Side-chain preferences of an antibody Fv against a Bacillus abortive phage infection protein

The surface this Fv covers on the Bacillus abortive phage infection protein spans a helical face, the neighboring strands and the C-terminal tail. It offers aromatic and aliphatic side chains, exposed backbone and several charged residues.

Target sequence: MDKELANTILDQLKNGEIKEYVVTKDVFYTFREVVVNREDFKHFIGNAQRGGQVIYTYSETPRS

Starting Fv: VH: EVQLVESGAEVKKPGSSVKVSCKASGDTFSGYEFSWVRQAPGQGLEWMGGIITELDLANYAQKFQGRVTITADESTSTAYMELSSLRSEDTAVYYCARAENDDDEDDVDNFALDVWGQGTTVTVSS VL: QSALTQPASVSGSLGQSVTISCTGSSSDVTPNMDVSWYQQHPGKAPNLMIYDDKRASGVSNRFSGSKSGNTASLTISGLQAEDEADYYCSSFTVKGNIVFGGGTKLTVL

Structure prediction before any mutation:
Amino acid sequence: MDKELANTILDQLKNGEIKEYVVTKDVFYTFREVVVNREDFKHFIGNAQRGGQVIYTYSETPRS
Amino acid sequence: EVQLVESGAEVKKPGSSVKVSCKASGDTFSGYEFSWVRQAPGQGLEWMGGIITELDLANYAQKFQGRVTITADESTSTAYMELSSLRSEDTAVYYCARAENDDDEDDVDNFALDVWGQGTTVTVSS
Amino acid sequence: QSALTQPASVSGSLGQSVTISCTGSSSDVTPNMDVSWYQQHPGKAPNLMIYDDKRASGVSNRFSGSKSGNTASLTISGLQAEDEADYYCSSFTVKGNIVFGGGTKLTVL
């Protein structure tokens, strides 16, 4: 997982090319570092799952 | 109502370690990030690190890297912060805090800390 | 040297308004600088007042947050004696870590 791949995935989530993306815990902090630096950061929702995964989705309504 | 209850005050000698606990009430522990924030007497707030409990992933401020260990115990809904190699400048109140978001409780990207423990005073003296 | 810079102190008279600034370093904080504000009375834990531009639950509408460029502002209108406290801004760094400003002591005259 590198910054370029993470941004590509986030663009795909934003554009609707994918509906969700599963981030494993071994790459989570690398992925989150990219998320928090985006201008559309508040549109991405990271939902922690049992088993050490985070599911990212894109919402048209930003988090409050 | 969510409450965070921290362990009692500690008096420690230089070179020793301290471990502070933070127990969350109810079933509001999993999936949240818990932070540890300290405040030396007359000083400001300083973030030390945090842990995403469901992932068992801790992250640390660079200043504390190598001296701080943050862990979580899901079965007791308790987070821990251990600070080693204590020095007099580590004398401070140590807070645990958690982000609470009524609209999205499971979002790991919430950095606002709206639930705080009462603080644990740690005094490091000879 | 802090990633978030606040004035050390501000003062205002009862019934007036004050504004506390919080300026982020562009090298250390994200361009999306989501700023939270905390109030701390002596001997107490901090209390979340504002996150981004929203008031936390139970917080008076006398407290408001705003942002322009790299500077966030906390405005307290209709100053009351109990508003005398320390105020901290907070945000996240470019690495996704939490950071606090140095704090501002508010004196109500």

Every structure here is computed, and each verdict on binding comes from assessing the modelled interface, with nothing measured. Binder residues are marked VH or VL and numbered sequentially along each chain, not by an antibody scheme. Unmarked residues belong to the target.

1. VH D107S and VH D109F both alter CDR-H3. In the starting design, VH D107 touches I45, hydrogen-bonds to the G46 backbone and forms a salt bridge with R63, while VH D109 lies against R32 and F41 and hydrogen-bonds to Y56. The predicted effect is that binding gets neither stronger nor weaker, so neither substitution is kept. The serine bonds to the backbone of G46 and A48, and the phenylalanine contacts R32, V35, V36, F41, Y56 and R63. The broader packing may merely offset the lost polar interactions.

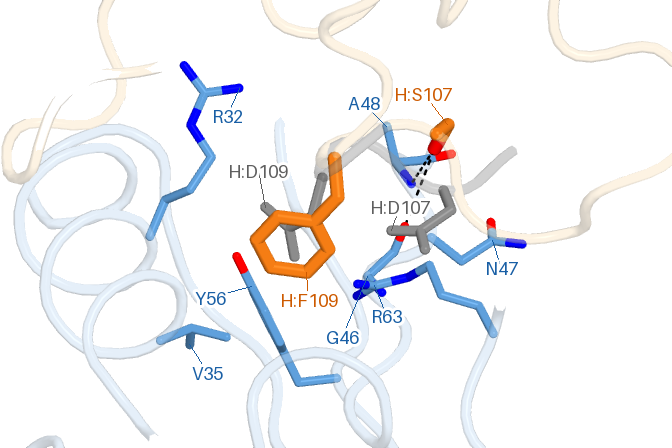
VH D107S and VH D109F near R32, G46, Y56 and R63, with old side chains gray, new ones orange and target residues blue. Throughout, dashed lines are the polar contacts of just the one model drawn; the text counts only contacts that most of the models share.

2. VH D106N changes a residue that only grazes G46, N47 and A48, and VH D107P removes the aspartate paired with R63. This variant's predicted affinity stays level with the start. The asparagine's backbone bonds to N47, the proline makes little contact, and VH D109 leaves F41 and Y56 to pair with R63. That handover may explain why VH D107 seems dispensable.

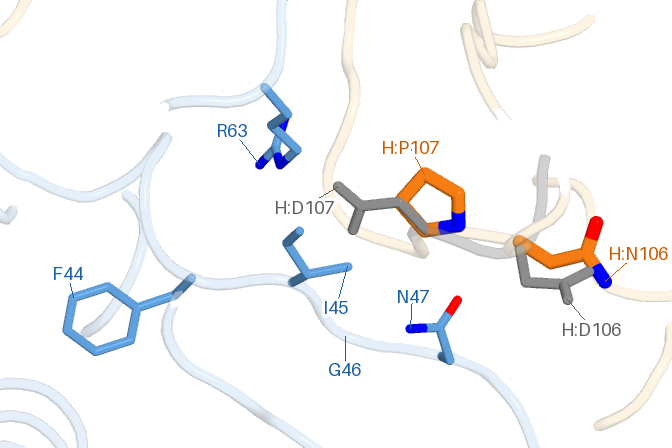
VH D106N and VH D107P beside I45, G46, N47 and R63.

3. VH V108S replaces a CDR-H3 valine nestled against F28, G46 and A48, and VL D52Q replaces a CDR-L2 aspartate salt-bridged to K42. With both introduced, computed affinity falls. The serine preserves the backbone hydrogen bonds but loses the valine's packing, and the glutamine touches K42 without a complementary charge. Either loss could be responsible.

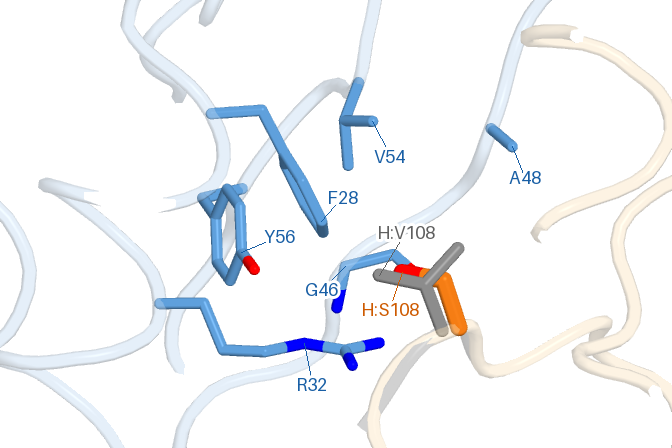
VH V108S among F28, R32, G46, A48, V54 and Y56.

4. VH F111Y adds a hydroxyl to a CDR-H3 ring resting on R32 and V36. It comes with VL V94S in CDR-L3, where the backbone bonds to N37. Binding is expected to remain about as strong as before. The tyrosine gives up the ring's contacts and only brushes K42, while the serine keeps the backbone bond. A new salt bridge from VH D109 to R32 may compensate.

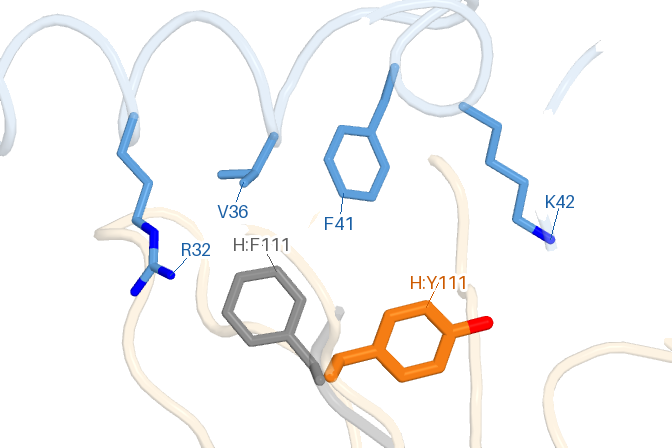
VH F111Y with R32, V36, F41 and K42.

5. VL T93Y enlarges a CDR-L3 residue that scarcely reaches V36. Predicted affinity sinks below that of the starting design, still the best design so far. The tyrosine finds no stable partner, and its neighbors suffer: VL F92 loses F41, and VL V94 loses its bond to N37. The bulky ring probably disturbs the way the loop sits.

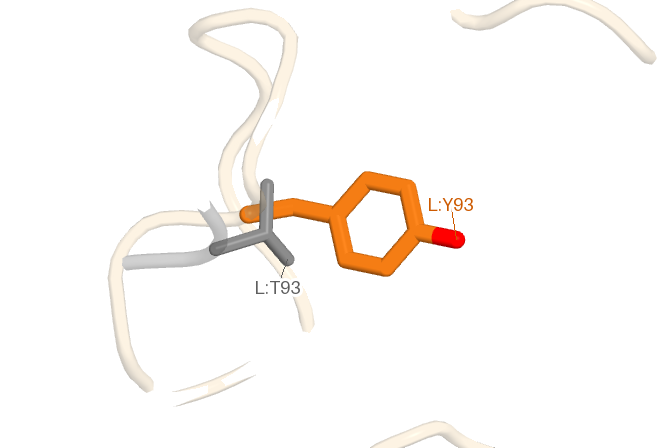
VL T93Y, with no target residue close enough to be drawn.

6. VH E54I changes a CDR-H2 glutamate that lies along Q49 and R50 and hydrogen-bonds to the R50 backbone. With isoleucine there, modelled affinity rises, and the substitution is carried forward. The new side chain covers A48 as well as Q49 and R50, and framework residue VH E74 gains a salt bridge to R50. A nonpolar group seems to suit this stretch, with the arginine's charge met from elsewhere.

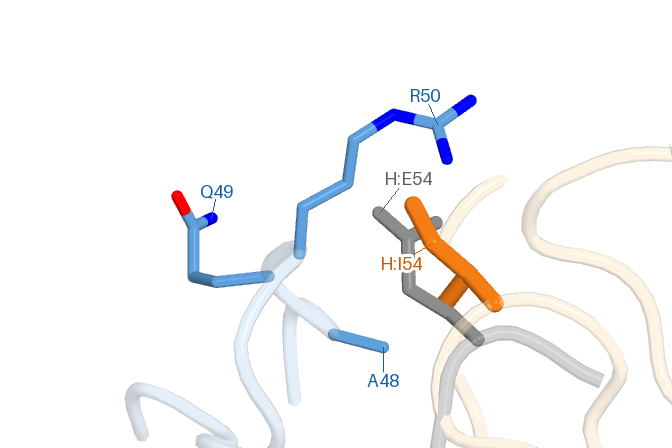
VH E54I next to A48, Q49 and R50.

7. VH E100R reverses the charge of a CDR-H3 residue with no lasting target contact, and VH D107S replaces the aspartate engaging I45, G46 and R63. The predicted effect is much stronger binding, and both substitutions are kept. The arginine only skims S64, and the serine retains I45 and the G46 bond. R63 now meets VH D102 and hydrogen-bonds to VH N110. Less repulsion within this very acidic loop may let it settle better, though neither substitution can be credited alone.

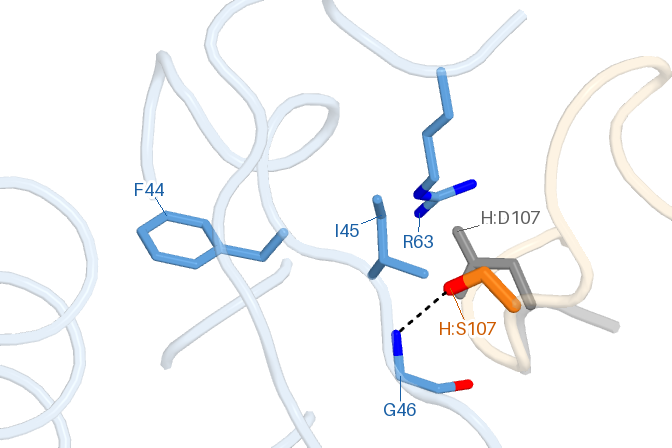
VH D107S with F44, I45, G46 and R63.

8. VH D102N removes an acid paired with R63 and touching S64. VH D109F removes another that pairs with R32 and hydrogen-bonds to Y56 and R63. The variant's computed affinity drops below that of the best design so far. The phenylalanine packs as broadly as in variant 1, but the asparagine hardly reaches R63, and the bonds from VH V108 to G46 and VH N110 to R63 disappear. Added bulk apparently cannot replace this polar network.

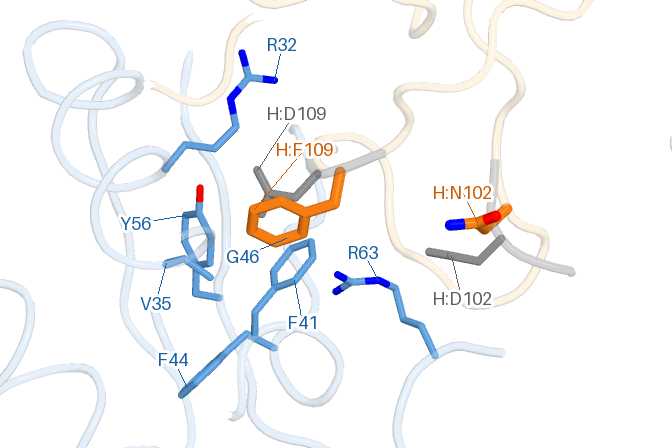
VH D102N and VH D109F near R32, F41, Y56 and R63.

9. VH I52Q replaces a CDR-H2 isoleucine resting on F28, and VL D52Y replaces the aspartate paired with K42. With these introduced, predicted affinity falls steeply. The glutamine loses F28 and only grazes A48, while the tyrosine leans on K42 without a salt bridge. As in variant 3, a hydrophobic contact to F28 and a charge pair with K42 vanish together, so their likely costs cannot be separated.

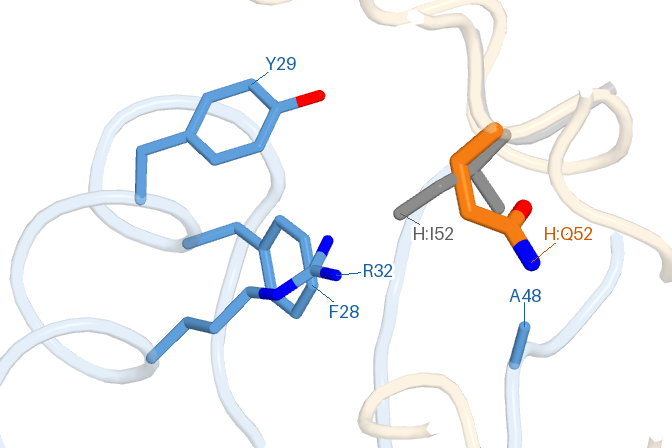
VH I52Q with F28, Y29, R32 and A48.

10. VH L57I and VH N59V alter CDR-H2, where the leucine spans K25, F28 and Y29 and the asparagine touches Y29. The expected result is weaker binding. Both new residues still reach Y29, but the isoleucine misses F28, and the salt bridge between VH E74 and R50 is lost. Side chains that branch close to the backbone may fit this helical face less well.

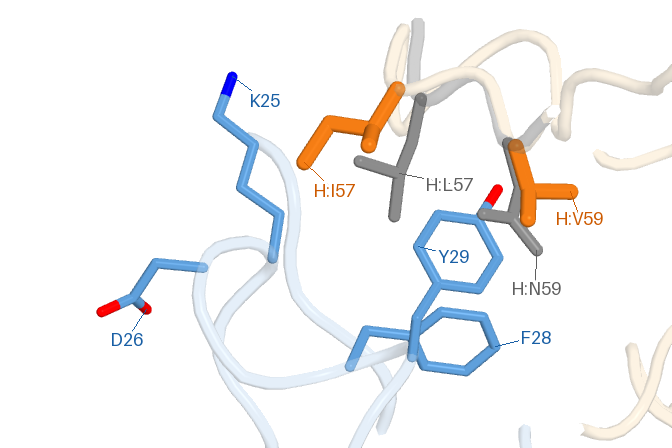
VH L57I and VH N59V beside K25, D26, F28 and Y29.

11. VH S107D restores aspartate where serine contacts I45 and G46, and VL D34E lengthens a CDR-L1 acid now only loosely touching F41 and K42. Modelled affinity ends up below that of the best design so far. The aspartate regains R63 and the glutamate settles against F41 and K42, but VH D109 loses its salt bridge to R32. This fits a cost for crowding acids into CDR-H3, although the VL substitution may contribute.

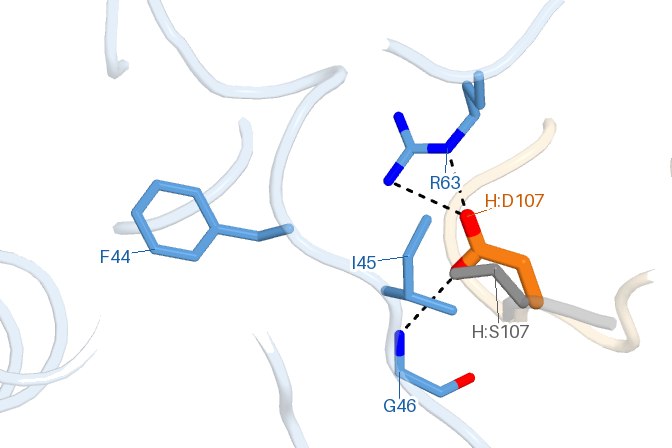
VH S107D near F44, I45, G46 and R63.

12. VH R100Y replaces the arginine skimming S64, and VH S107Q replaces the serine at I45 and G46. With both in place, computed affinity holds steady, and neither is kept. The tyrosine has no persistent contact, while the glutamine keeps I45 but drops the G46 bond. The gain in variant 7 may therefore owe more to removing acids than to arginine or serine in particular.

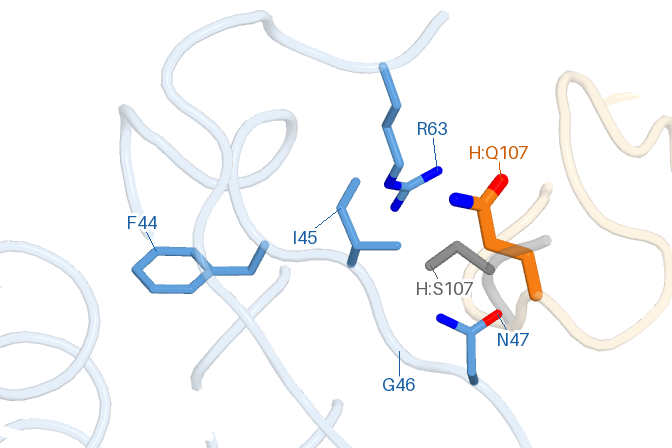
VH S107Q with I45, G46, N47 and R63.

13. VH A58L enlarges a CDR-H2 alanine at the edge of Y29. VL N32V replaces a CDR-L1 asparagine that touches F41 and hydrogen-bonds to the backbone of V36 and R38. Binding is predicted to weaken. The leucine takes over the backbone bond to Y29 from VH L57. The valine contacts N37 and F41 but cannot make the amide's hydrogen bonds, a plausible cost even though VL T30 gains bonds to V36 and N37.

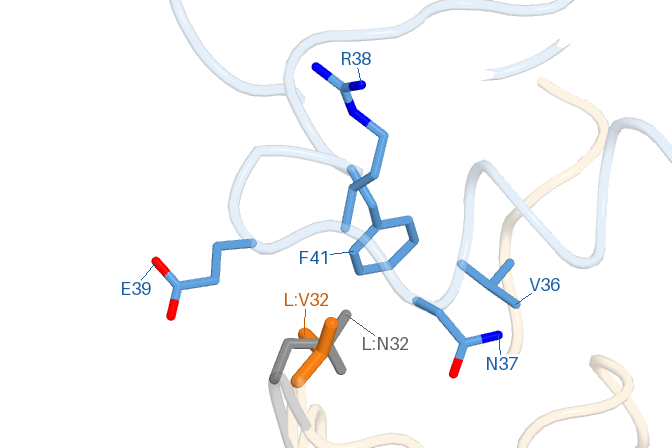
VL N32V among V36, N37, R38, E39 and F41.

14. VH D106Q changes a residue whose backbone bonds to N47, and VL K95R changes a CDR-L3 lysine in faint contact with E33. Expected affinity stays level with the best design so far, which remains in place. The glutamine makes a backbone bond to A48, and the arginine forms a salt bridge with E33. Loss of the bond from VH S107 to G46 may cancel any benefit.

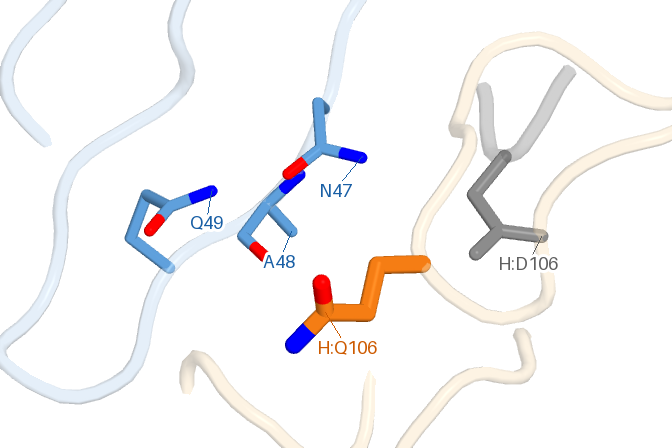
VH D106Q near N47, A48 and Q49, with the old binder laid onto the new pose.

15. VH E105R reverses a CDR-H3 charge lying against I45, and VL F92I replaces a CDR-L3 ring covering V36 and F41. With these introduced, predicted affinity rises, and both are kept. Each new side chain retains its predecessor's partners, and VH F111 gains F41 while VL N32 loses it. The contacts do not clearly explain the gain, but a less acidic CDR-H3 is again a possible cause.

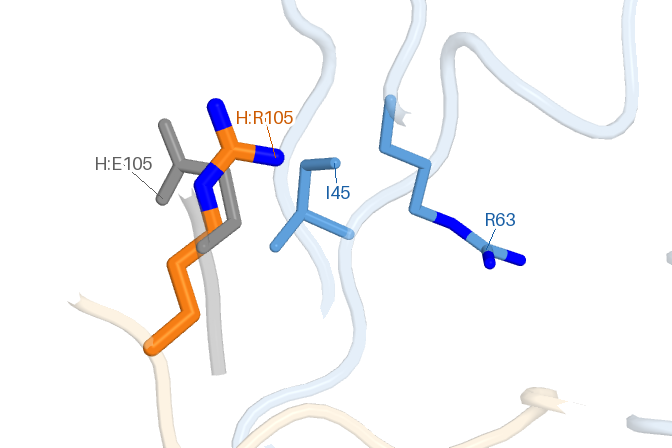
VH E105R beside I45 and R63.

Variant 15 is the best overall. It carries VH E54I, VH E100R, VH E105R, VH D107S and VL F92I, is predicted to bind far more strongly than the start, and has a confidently modelled interface.

Final Fv: VH: EVQLVESGAEVKKPGSSVKVSCKASGDTFSGYEFSWVRQAPGQGLEWMGGIITILDLANYAQKFQGRVTITADESTSTAYMELSSLRSEDTAVYYCARARNDDDRDSVDNFALDVWGQGTTVTVSS VL: QSALTQPASVSGSLGQSVTISCTGSSSDVTPNMDVSWYQQHPGKAPNLMIYDDKRASGVSNRFSGSKSGNTASLTISGLQAEDEADYYCSSITVKGNIVFGGGTKLTVL

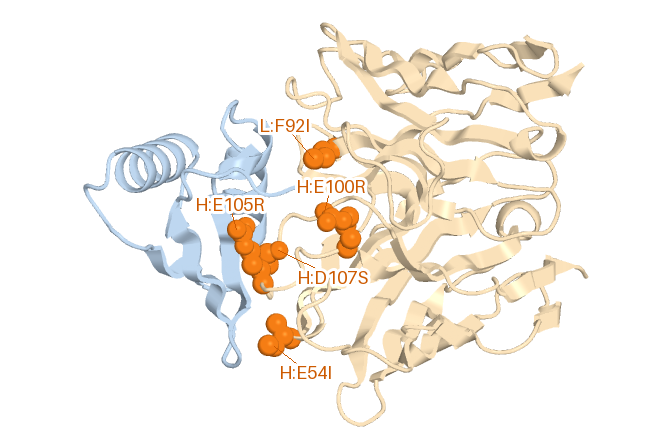
The whole final complex, with the target pale blue, the binder pale orange and side chains that differ from the start as orange spheres.

For this target, the predictions favor hydrophobic cover in two places. VH I52, VH L57 and VH V108 surround F28, with VH I54 nearby on A48 to R50, while VH F111 and VL I92 cover V36 and F41. Of the retained substitutions, only VH E54I shows its benefit in isolation.

Around these patches, the favored design supplies specific polar partners: VH E33 and VH D109 for R32, VH E74 for R50, VL D34 for K42, and VH D102 and VH N110 for R63. VL N32 and the VH V108 backbone hydrogen-bond to exposed target backbone. The predictions also lean toward neutral or positive residues at VH positions 100, 105 and 107, although removing the acid at VH 106 brings no evident gain.

They disfavor tyrosine at VL 93. On the less certain evidence of paired substitutions, they also argue against polar residues at VH 52 and VH 108, shortening the reach of VH 57 toward F28, and giving up the polar contacts of VL N32, VL D52 or VH D102 together with VH D109.